# Shaping an antibody against a sulfur carrier protein

The target is the molybdopterin synthase sulfur carrier subunit from Oceanospirillales.

Target sequence: MKVLFFAQLRERLNCDSAELDIESPTLINTVREALIAQFPDHADLLKDGKALVAINQELINNEKATITAADEVAFFPPVTGG

Starting antibody Fv, with heavy and light chains each numbered sequentially: VH: QVQLVQSGAEVKKPGASVKVSCKASGYTSIDYTDHWVRQAPGQGLEWVGWIIDELNIIFYAQKFRGRVTMTRDTSISTAYMELSRLRSDDTAVYYCARYSLVYRPGEEYEFPWGRGTLVTVSS VL: QAVLTQPPSVSGAPGQRVTISCTGSSSILDDDSDVHWYQQLPGTAPKLLIYENDKRPSGVPDRFSGSKSGTSASLAITGLQAEDEADYYCQSFDTRDFIAVFGGGTQLTVL

Folding the sequences together gives this model.
């Protein structure tokens, strides 16, 4: 499955996206754990409480929310000072 | 350095609407969030909402949902906040602020604010 | 809704040190939170003073410093000057509700 990166996360990870070997449907926390495994030196940027998640341009705060094969998934940093 | 120039003061009656503009100049970053913050006379800062341009994601504080609309015209680098069904307790200075979502080595983190737009709601 | 709490006022004499506290629940202030501080001089817009807990923008004197530990953040001002008389706000982002949260503000008086 493909995950998009935006803003400072794109710059720090030096890529626009990652391809994960994960079957759909899956959970946000499963995707986050796979991203951290693929980018272990940047776990501090990708963990829950640091990287925000959008599914189909909607912010999602539930780590148990489901991602399907049709969904667009994006990770990005907090949107303002804090 | 980015400068944010806001529209002039407005006087409105209860029940009316107001639309405040915020024009950015001297800016080249494409990854930013526009924020709107208000301050009633003698009071603290209150967040109204924010918009991320690249993701087209908009979020309003719960207090303002159903009355506030945030929009942009990227062709003229201008953000707008419209507040409807005005009440006397909406009297405040309304600030725009722009948060860069990307900064690079050698670049300074900046969070410029406009000078504010006074909106007075009186009968 | 998350709340950041600041003392309503602090005061100090020229040359002294003052601190301004900012406290909140672990949902808004924890080890992963970034706290910003703003200075608002009378009749002006807020200006960024400290970002990401302890970093100073260019042009902010080093007598301003920030720190954060647990559910508490602090702004320290040393060598207090008359021009430091202003309102000071802390701010964080609530990643659960996707809102920016300001503290109630602290009025600093220089005696």
């Amino acid at each position: 499955m493909k995950v998009l990166f935006f803003a400072q996360l794109r710059e720090r990870l030096n890529c626009d996206s990652a391809e994960l070997d994960i079957e759909s449907p899956t959970l946000i926390n499963t995707v986050r754990e796979a991203l951290i495994a693929q980018f272990p030196d940047h776990a501090d940027l990708l963990k829950d409480g640091k990287a925000l998640v959008a599914i189909n341009q909607e912010l999602i705060n539930n780590e148990k929310a489901t991602i399907t094969a049709a969904d667009e998934v994006a990770f990005f940093p907090p949107v303002t000072g804090g | 350095q980015v400068q944010l120039v806001q529209s002039g003061a407005e006087v409105k009656k209860p029940g009316a609407s107001v639309k405040v503009s915020c024009k950015a100049s001297g800016y080249t970053s494409i990854d930013y969030t526009d924020h709107w913050v208000r301050q009633a006379p003698g009071q603290g800062l209150e967040w109204v909402g924010w918009i991320i341009d690249e993701l087209n994601i908009i979020f309003y504080a719960q207090k303002f949902r159903g009355r506030v609309t945030m929009t942009r015209d990227t062709s003229i680098s201008t953000a707008y906040m419209e507040l409807s069904r005005l009440r006397s307790d909406d009297t405040a200075v309304y600030y725009c602020a722009r948060y860069s979502l990307v900064y690079r080595p050698g670049e300074e983190y900046e969070f410029p604010w406009g000078r504010g737009t006074l909106v007075t709601v009186s009968s | 809704q998350a709340v950041l709490t600041q003392p309503p006022s602090v005061s100090g004499a020229p040359g002294q040190r003052v601190t301004i506290s900012c406290t909140g629940s672990s949902s808004i202030l924890d080890d992963d939170s970034d706290v910003h501080w703003y200075q608002q001089l009378p009749g002006t817009a807020p200006k960024l003073l400290i970002y990401e807990n302890d970093k100073r923008p260019s042009g902010v004197p080093d007598r301003f410093s920030g720190s954060k530990s647990g559910t508490s953040a602090s702004l320290a001002i040393t060598g207090l000057q008359a021009e430091d008389e202003a309102d000071y706000y802390c701010q964080s982002f609530d990643t659960r509700d996707f809102i920016a949260v300001f503290g109630g503000g602290t009025q600093l008086t220089v005696l």

All structures and outcomes here are computed rather than measured, so every statement about binding is a prediction.

## 1. Heavy H35W

What happens when heavy H35W puts a larger ring in CDR-H1? The variant ranks worse, and the starting design remains the template for further swaps. Like histidine, tryptophan hydrogen-bonds to the backbone of target Val79 and rests against Thr80. It also reaches target Gly81, but light Thr95 loses target Leu52, suggesting that the added bulk disturbs the fit elsewhere.

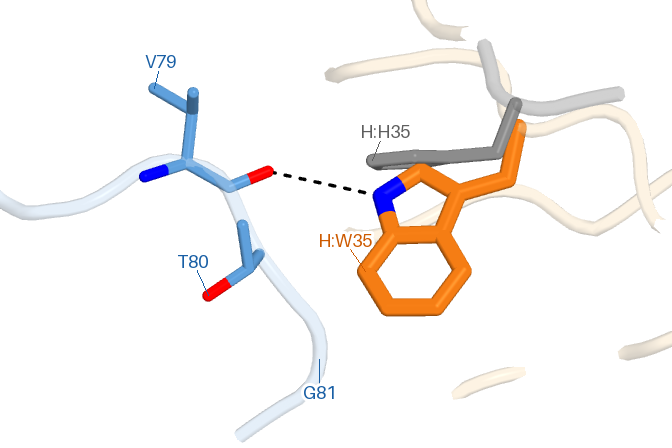
Heavy H35W beside target Val79, Thr80 and Gly81, with the old side chain gray, the new one orange and the target's residues blue. In every panel, a dashed line is a polar contact in that particular model; some don't hold up in repeat predictions, and the text doesn't count them.

## 2. Light S92Y

How does a large aromatic fare in CDR-L3, with light S92Y? Predicted binding is essentially unchanged, and the template stays. Serine only grazes target Gly81, and tyrosine finds no lasting partner, so its extra surface apparently goes unused.

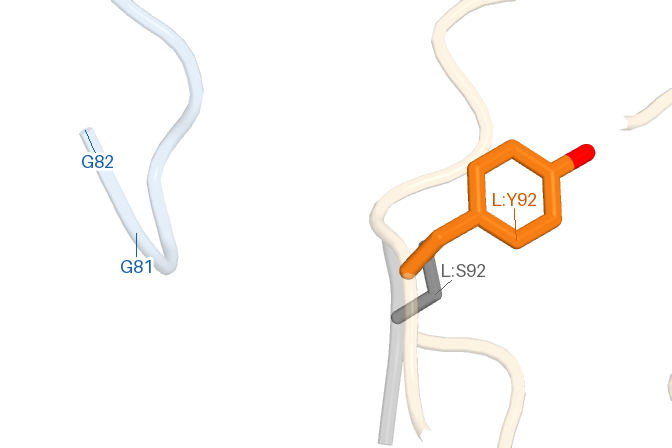
Light S92Y near target Gly81 and Gly82.

## 3. Heavy I57Y

What follows when heavy I57Y trades a branched side chain for a ring in CDR-H2? The swap is predicted to impair binding and is dropped. Isoleucine lies against target Gln57 and Leu59, whereas tyrosine keeps only Leu59. Heavy His35 also loses its hydrogen bond to the backbone of target Val79. The ring may be too bulky for this spot.

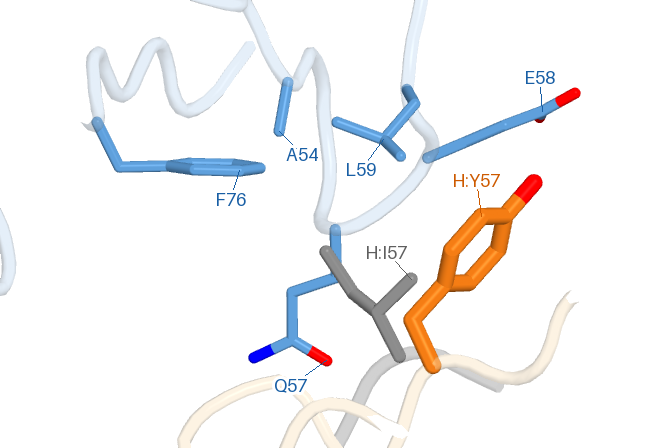
Heavy I57Y among target Ala54, Gln57, Glu58, Leu59 and Phe76.

## 4. Heavy R104K

Heavy R104K exchanges one positive residue for another in CDR-H3, but does the choice matter? The variant ranks about level, and arginine stays. Its salt bridge with target Glu11 dwindles to a passing touch with lysine, which suggests that this pairing contributes little.

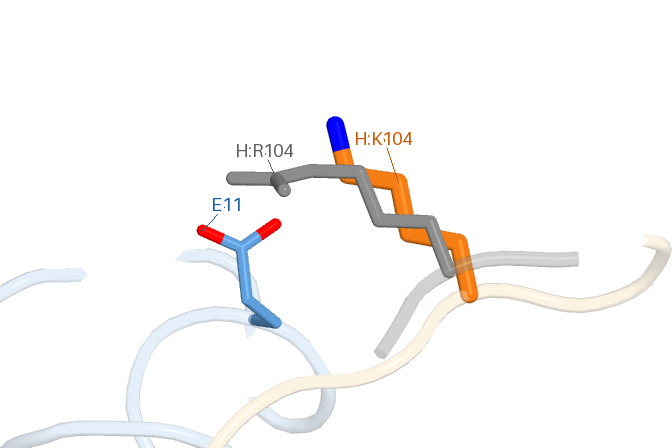
Heavy R104K beside target Glu11.

## 5. Heavy T33S

What does removing one methyl group from CDR-H1 do, as in heavy T33S? This variant ranks far better and becomes the template. Serine keeps the hydrogen bond to the backbone of target Val79 while giving up threonine's packing there. Heavy His35 now meets target Val79, and heavy Phe59 meets target Leu59, so the smaller residue plausibly lets its neighbors settle closer. Heavy Ile52 also gains target Phe76, but it does so in all the preceding variants without benefit.

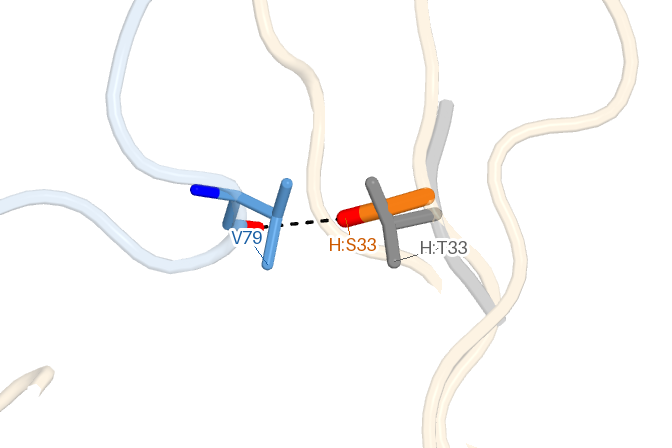
Heavy T33S beside target Val79.

## 6. Heavy I30K with light D30N, R96K and A100T

How do heavy I30K and light D30N, R96K and A100T act together? They are predicted to improve binding, and all four enter the template. Position 30, in CDR1 of each chain, has no stable hold on the target before or after. In CDR-L3, Lys96 keeps the backbone hydrogen bond to target Asn61 and adds a salt bridge with Asp48. Light Thr100 sits against target Gly81, where alanine only brushed Thr80.

Elsewhere, light His36 gains target Thr80, while light Asp32 and Asp34 lose polar links to target Lys50. With the swaps arriving together, none can claim the gain.

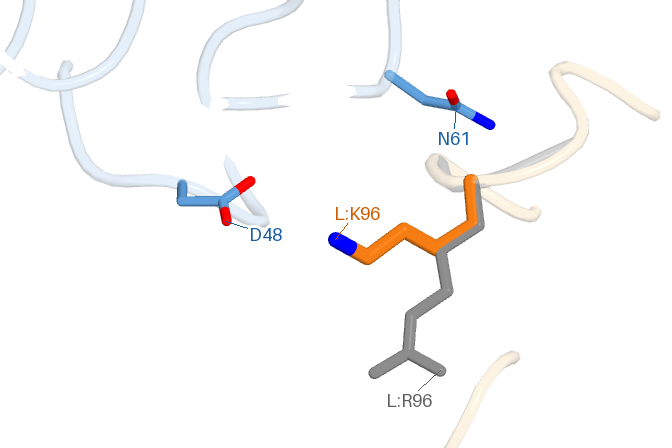
Light R96K with target Asp48 and Asn61.

## 7. Heavy W50F

What is the effect of a smaller aromatic in CDR-H2, with heavy W50F? It is predicted to diminish binding sharply, so tryptophan stays. Both rings touch target Leu59 and Val79, but the broader indole probably fills the space more completely. The light chain shifts too, with its Thr95 losing target Pro78 and its Lys96 losing target Asp48.

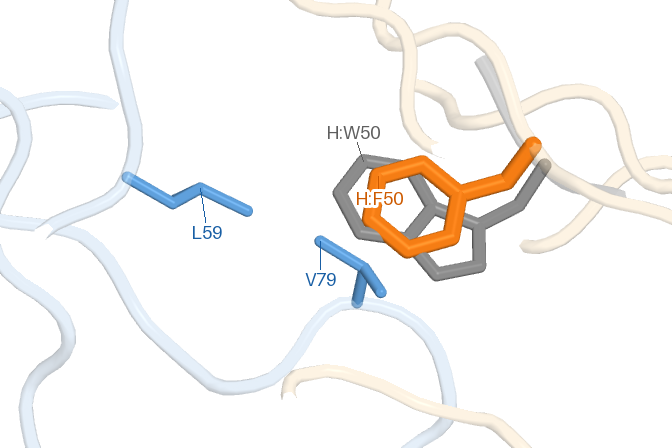
Heavy W50F with target Leu59 and Val79.

## 8. Heavy F59K and L101I with light D34S and F98M

Where does combining heavy F59K and L101I with light D34S and F98M lead? The variant ranks far worse and is set aside. In CDR-H2, Lys59 leans more firmly on target Leu59 than phenylalanine did. In CDR-H3, Ile101 keeps leucine's contacts and adds target Val79. Light position 34, in CDR-L1, exchanges a faint touch on target Lys50 for faint ones on Gly81 and Gly82.

The losses gather in CDR-L3, where Met98 misses target Ile60, Thr95 leaves target Leu52 and Pro78, and Lys96 parts from target Asp48. That loop is a reasonable suspect, though this variant cannot isolate a cause.

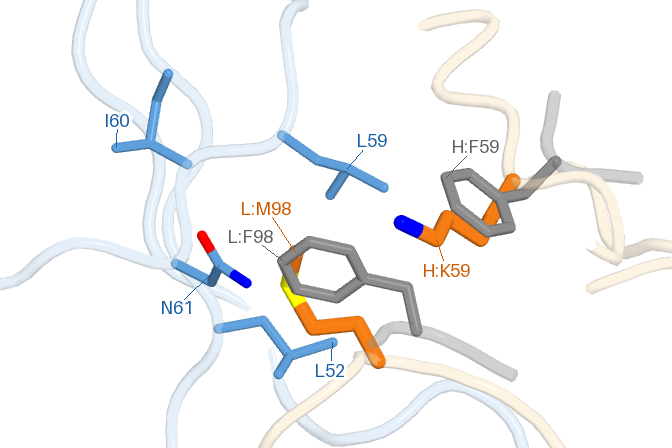
Light F98M and heavy F59K with target Leu52, Leu59, Ile60 and Asn61.

## 9. Light T95P

How does CDR-L3 respond to a proline, with light T95P? The ranking hardly moves, and threonine is retained. It touches target Gly49, Leu52 and Pro78, while proline keeps only Gly49, and light Phe98 loses target Leu52 as well. These contacts may be dispensable, or a stiffer loop may offset their loss.

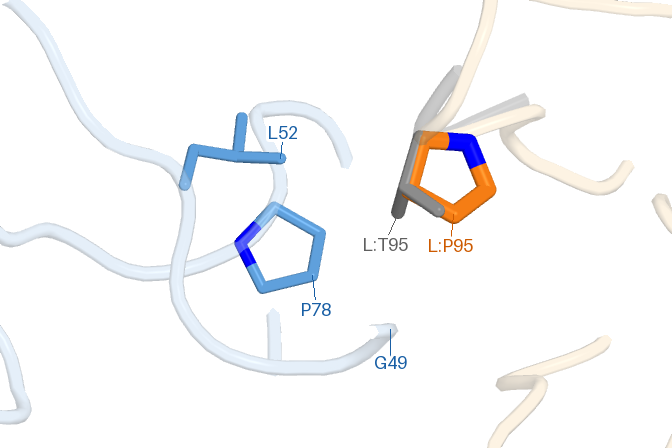
Light T95P with target Gly49, Leu52 and Pro78.

## 10. Heavy Y103I

What changes when heavy Y103I takes a ring out of CDR-H3? Predicted binding stays about the same, as does the template. Both residues hydrogen-bond to target Gln8 through their own backbone, which probably explains why the side chain matters so little.

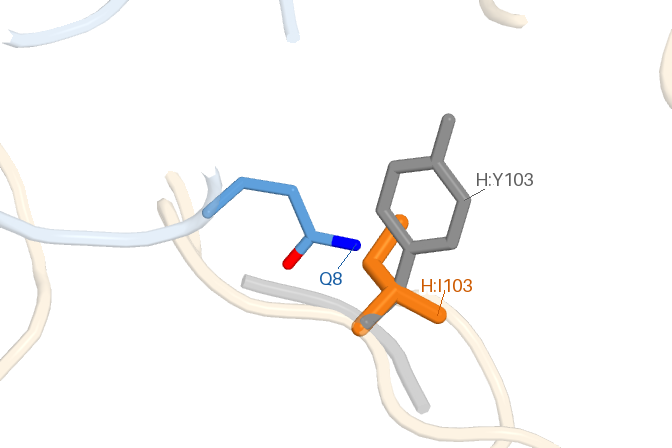
Heavy Y103I beside target Gln8.

## 11. Light K96R

What happens if light K96R restores the original arginine in CDR-L3? The variant ranks alongside the template, which keeps lysine. The backbone hydrogen bond to target Asn61 survives, while the salt bridge with Asp48 disappears. Lysine and its bridge are therefore unlikely to explain the gain in variant 6 by themselves.

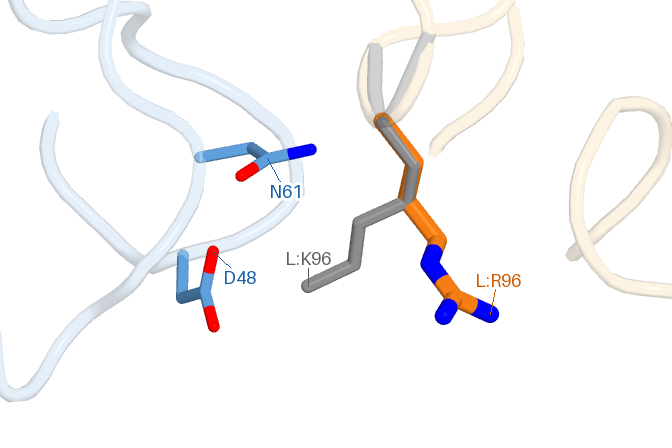
Light K96R with target Asp48 and Asn61.

## 12. Heavy E110D

Does shortening an acidic side chain in CDR-H3, with heavy E110D, make a difference? It is predicted to boost binding, and this variant becomes the template. Neither residue has a persistent target contact. Elsewhere, heavy Asp31 gains packing against target Ala7, and heavy Arg104 against target Glu11. An indirect effect on loop shape is possible, but the contacts do not settle the reason.

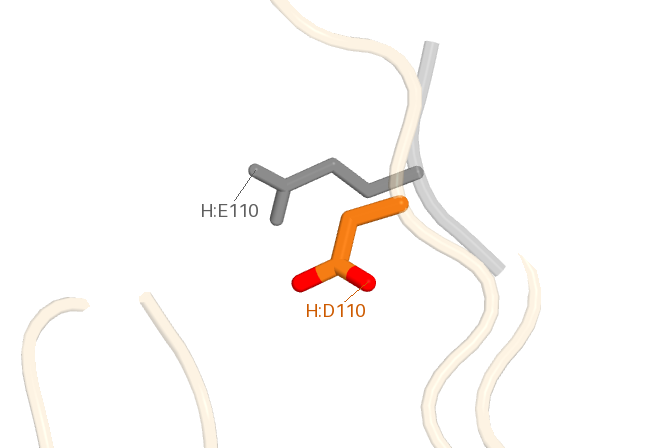
Heavy E110D, with no target residue near enough to be drawn.

## 13. Light T95P

How does light T95P behave in this updated template? Once again the ranking is about even, and proline is not adopted. Threonine's packing against target Gly49, Leu52 and Pro78 fades to glancing contact with the first two. Two templates now suggest that this CDR-L3 position tolerates a looser fit.

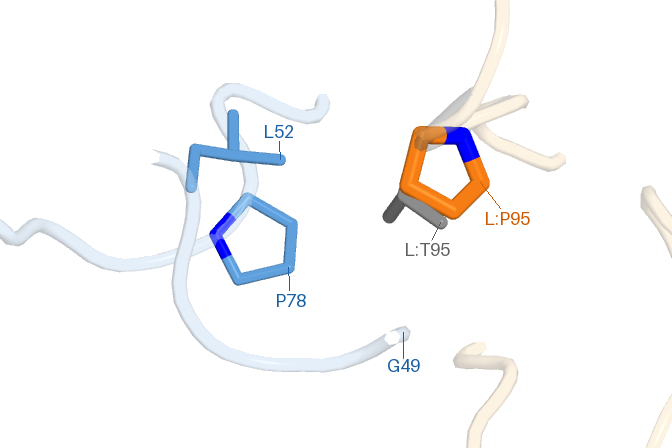
Light T95P near target Gly49, Leu52 and Pro78.

## 14. Light F98M

What does light F98M do on its own? The variant ranks far worse, so phenylalanine remains. Its ring in CDR-L3 spans target Leu52, Leu59, Ile60 and Asn61, whereas methionine reaches only Leu59 and Asn61. Heavy Leu55 also loses its backbone hydrogen bond to target Gln57. A flat, rigid ring seems to cover this largely hydrophobic patch better than a flexible chain, and this swap could account for much of the decline in variant 8.

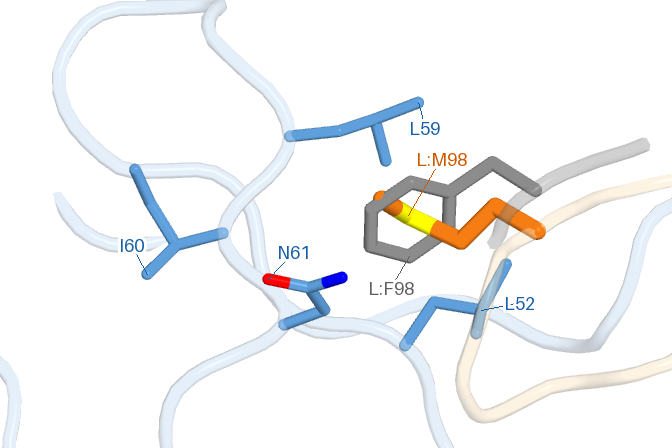
Light F98M with target Leu52, Leu59, Ile60 and Asn61.

## 15. Heavy I57L

What comes of moving a side-chain branch in CDR-H2, with heavy I57L? Predicted binding holds steady, and isoleucine stays. Both isomers nestle against target Gln57, Leu59 and Phe76, although heavy Leu55 loses its backbone hydrogen bond to target Gln57. Taken with the tyrosine result, this suggests a preference for a medium aliphatic residue, with the branching less important.

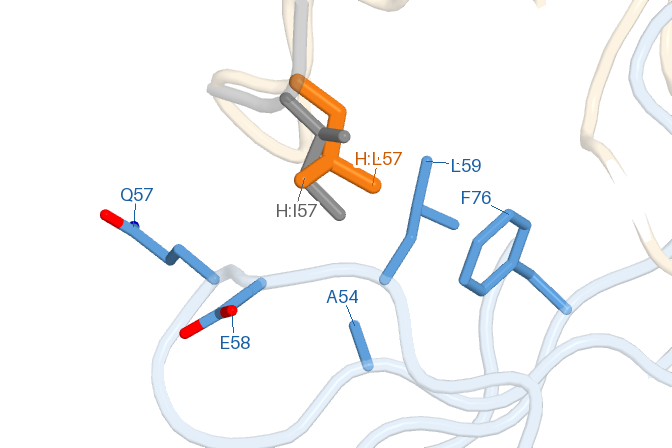
Heavy I57L among target Ala54, Gln57, Glu58, Leu59 and Phe76.

## 16. Heavy S33T, Y99T and Y103N with light D34G

How do heavy S33T, Y99T and Y103N fare alongside light D34G? Together they are predicted to impair binding, and none is kept. Heavy Thr33 both bonds to and touches target Val79, as serine does in the current template. In CDR-H3, Thr99 retains target Thr80 and adds a hydrogen bond to the Val79 backbone, while heavy Asn103 preserves the backbone link to target Gln8. Light Gly34 gives up only marginal contacts.

Heavy Phe59, however, loses target Leu59, and light Thr95 loses target Pro78. The first loss reverses a gain from variant 5, making the restored methyl group a plausible but unproven cause.

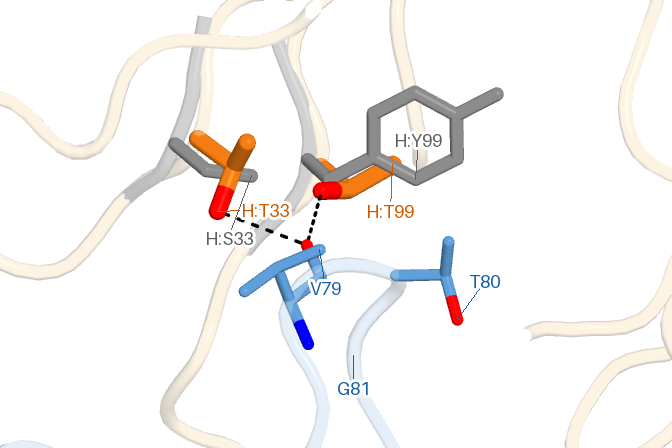
Heavy Y99T and S33T with target Val79, Thr80 and Gly81.

## 17. Heavy S33P, E54F and L101F with light D32L

What does a more hydrophobic surface bring, with heavy S33P, E54F and L101F plus light D32L? This variant ranks far worse, leaving the template as it is. Heavy Pro33 touches target Val79 but cannot donate serine's hydrogen bond. In CDR-H2, Phe54 keeps target Phe6 and forfeits the salt bridge with Arg10. In CDR-H3, Phe101 merely skims target Glu11, abandoning Ala7, Val79 and the backbone pairing with Gln8.

Light Leu32 still contacts target Lys47 but cannot form aspartate's salt bridge. The lost polar pairings probably hurt, though the blame cannot be divided among the swaps.

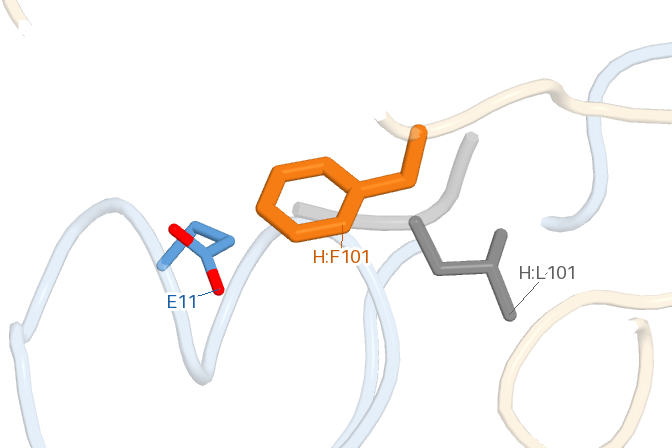
Heavy L101F near target Glu11, with the old binder laid onto the new pose.

## 18. Heavy S33R

How does a long, charged residue sit in CDR-H1, with heavy S33R? It is predicted to diminish binding greatly, and serine stays. Arginine still touches target Val79, but its hydrogen bond moves to the backbone of Pro78. Heavy Asp31 loses target Ala7, and heavy Ile52 loses target Phe76. As with threonine, the likely lesson is that there is little room here.

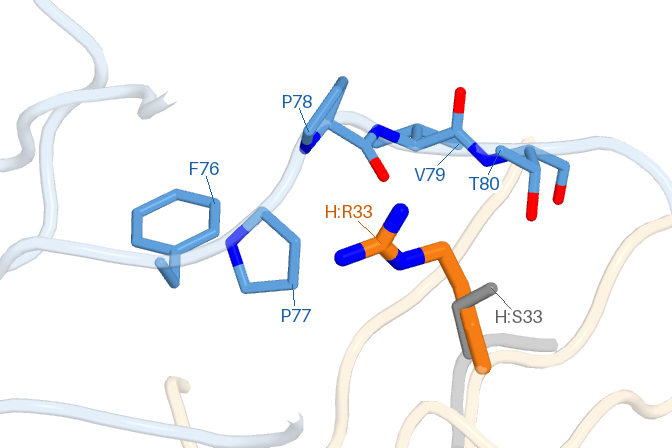
Heavy S33R along target Phe76, Pro77, Pro78, Val79 and Thr80.

## What the predictions favor

The best design is variant 12, which ranks far better than the start and has a confidently predicted interface. It carries heavy I30K, T33S and E110D with light D30N, R96K and A100T.

Its sequence: VH: QVQLVQSGAEVKKPGASVKVSCKASGYTSKDYSDHWVRQAPGQGLEWVGWIIDELNIIFYAQKFRGRVTMTRDTSISTAYMELSRLRSDDTAVYYCARYSLVYRPGEEYDFPWGRGTLVTVSS VL: QAVLTQPPSVSGAPGQRVTISCTGSSSILNDDSDVHWYQQLPGTAPKLLIYENDKRPSGVPDRFSGSKSGTSASLAITGLQAEDEADYYCQSFDTKDFITVFGGGTQLTVL

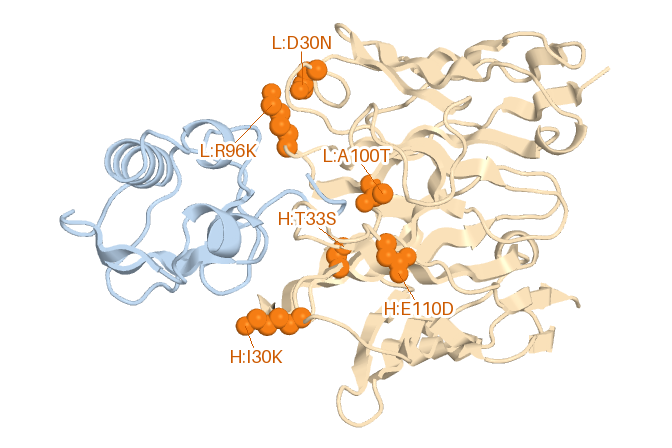
The whole final complex, with the target pale blue, the binder pale orange and side chains that differ from the start as orange spheres.

The predictions favor a small hydrogen-bond donor at heavy 33, facing the backbone of target Val79, with serine the best of those tried. Nearby, heavy 35 does better as histidine than as tryptophan. The hydrophobic surface around target Leu59 calls for broad rings at heavy Trp50 and light Phe98, with isoleucine or leucine at heavy 57. Aspartate is preferred to glutamate at heavy 110, apparently through an indirect effect.

The models also support keeping heavy Glu54 opposite target Arg10, light Asp32 opposite target Lys47, and heavy Leu101 beside target Ala7 and Gln8, though these positions are changed only in combinations. Heavy 103 and 104 and light 92, 95 and 96 tolerate the single swaps tried.

The changes to avoid, by these predictions, are added bulk at heavy 33, 35 or 57, reduced ring coverage at heavy 50 or light 98, and wholesale replacement of polar partners with hydrophobic ones.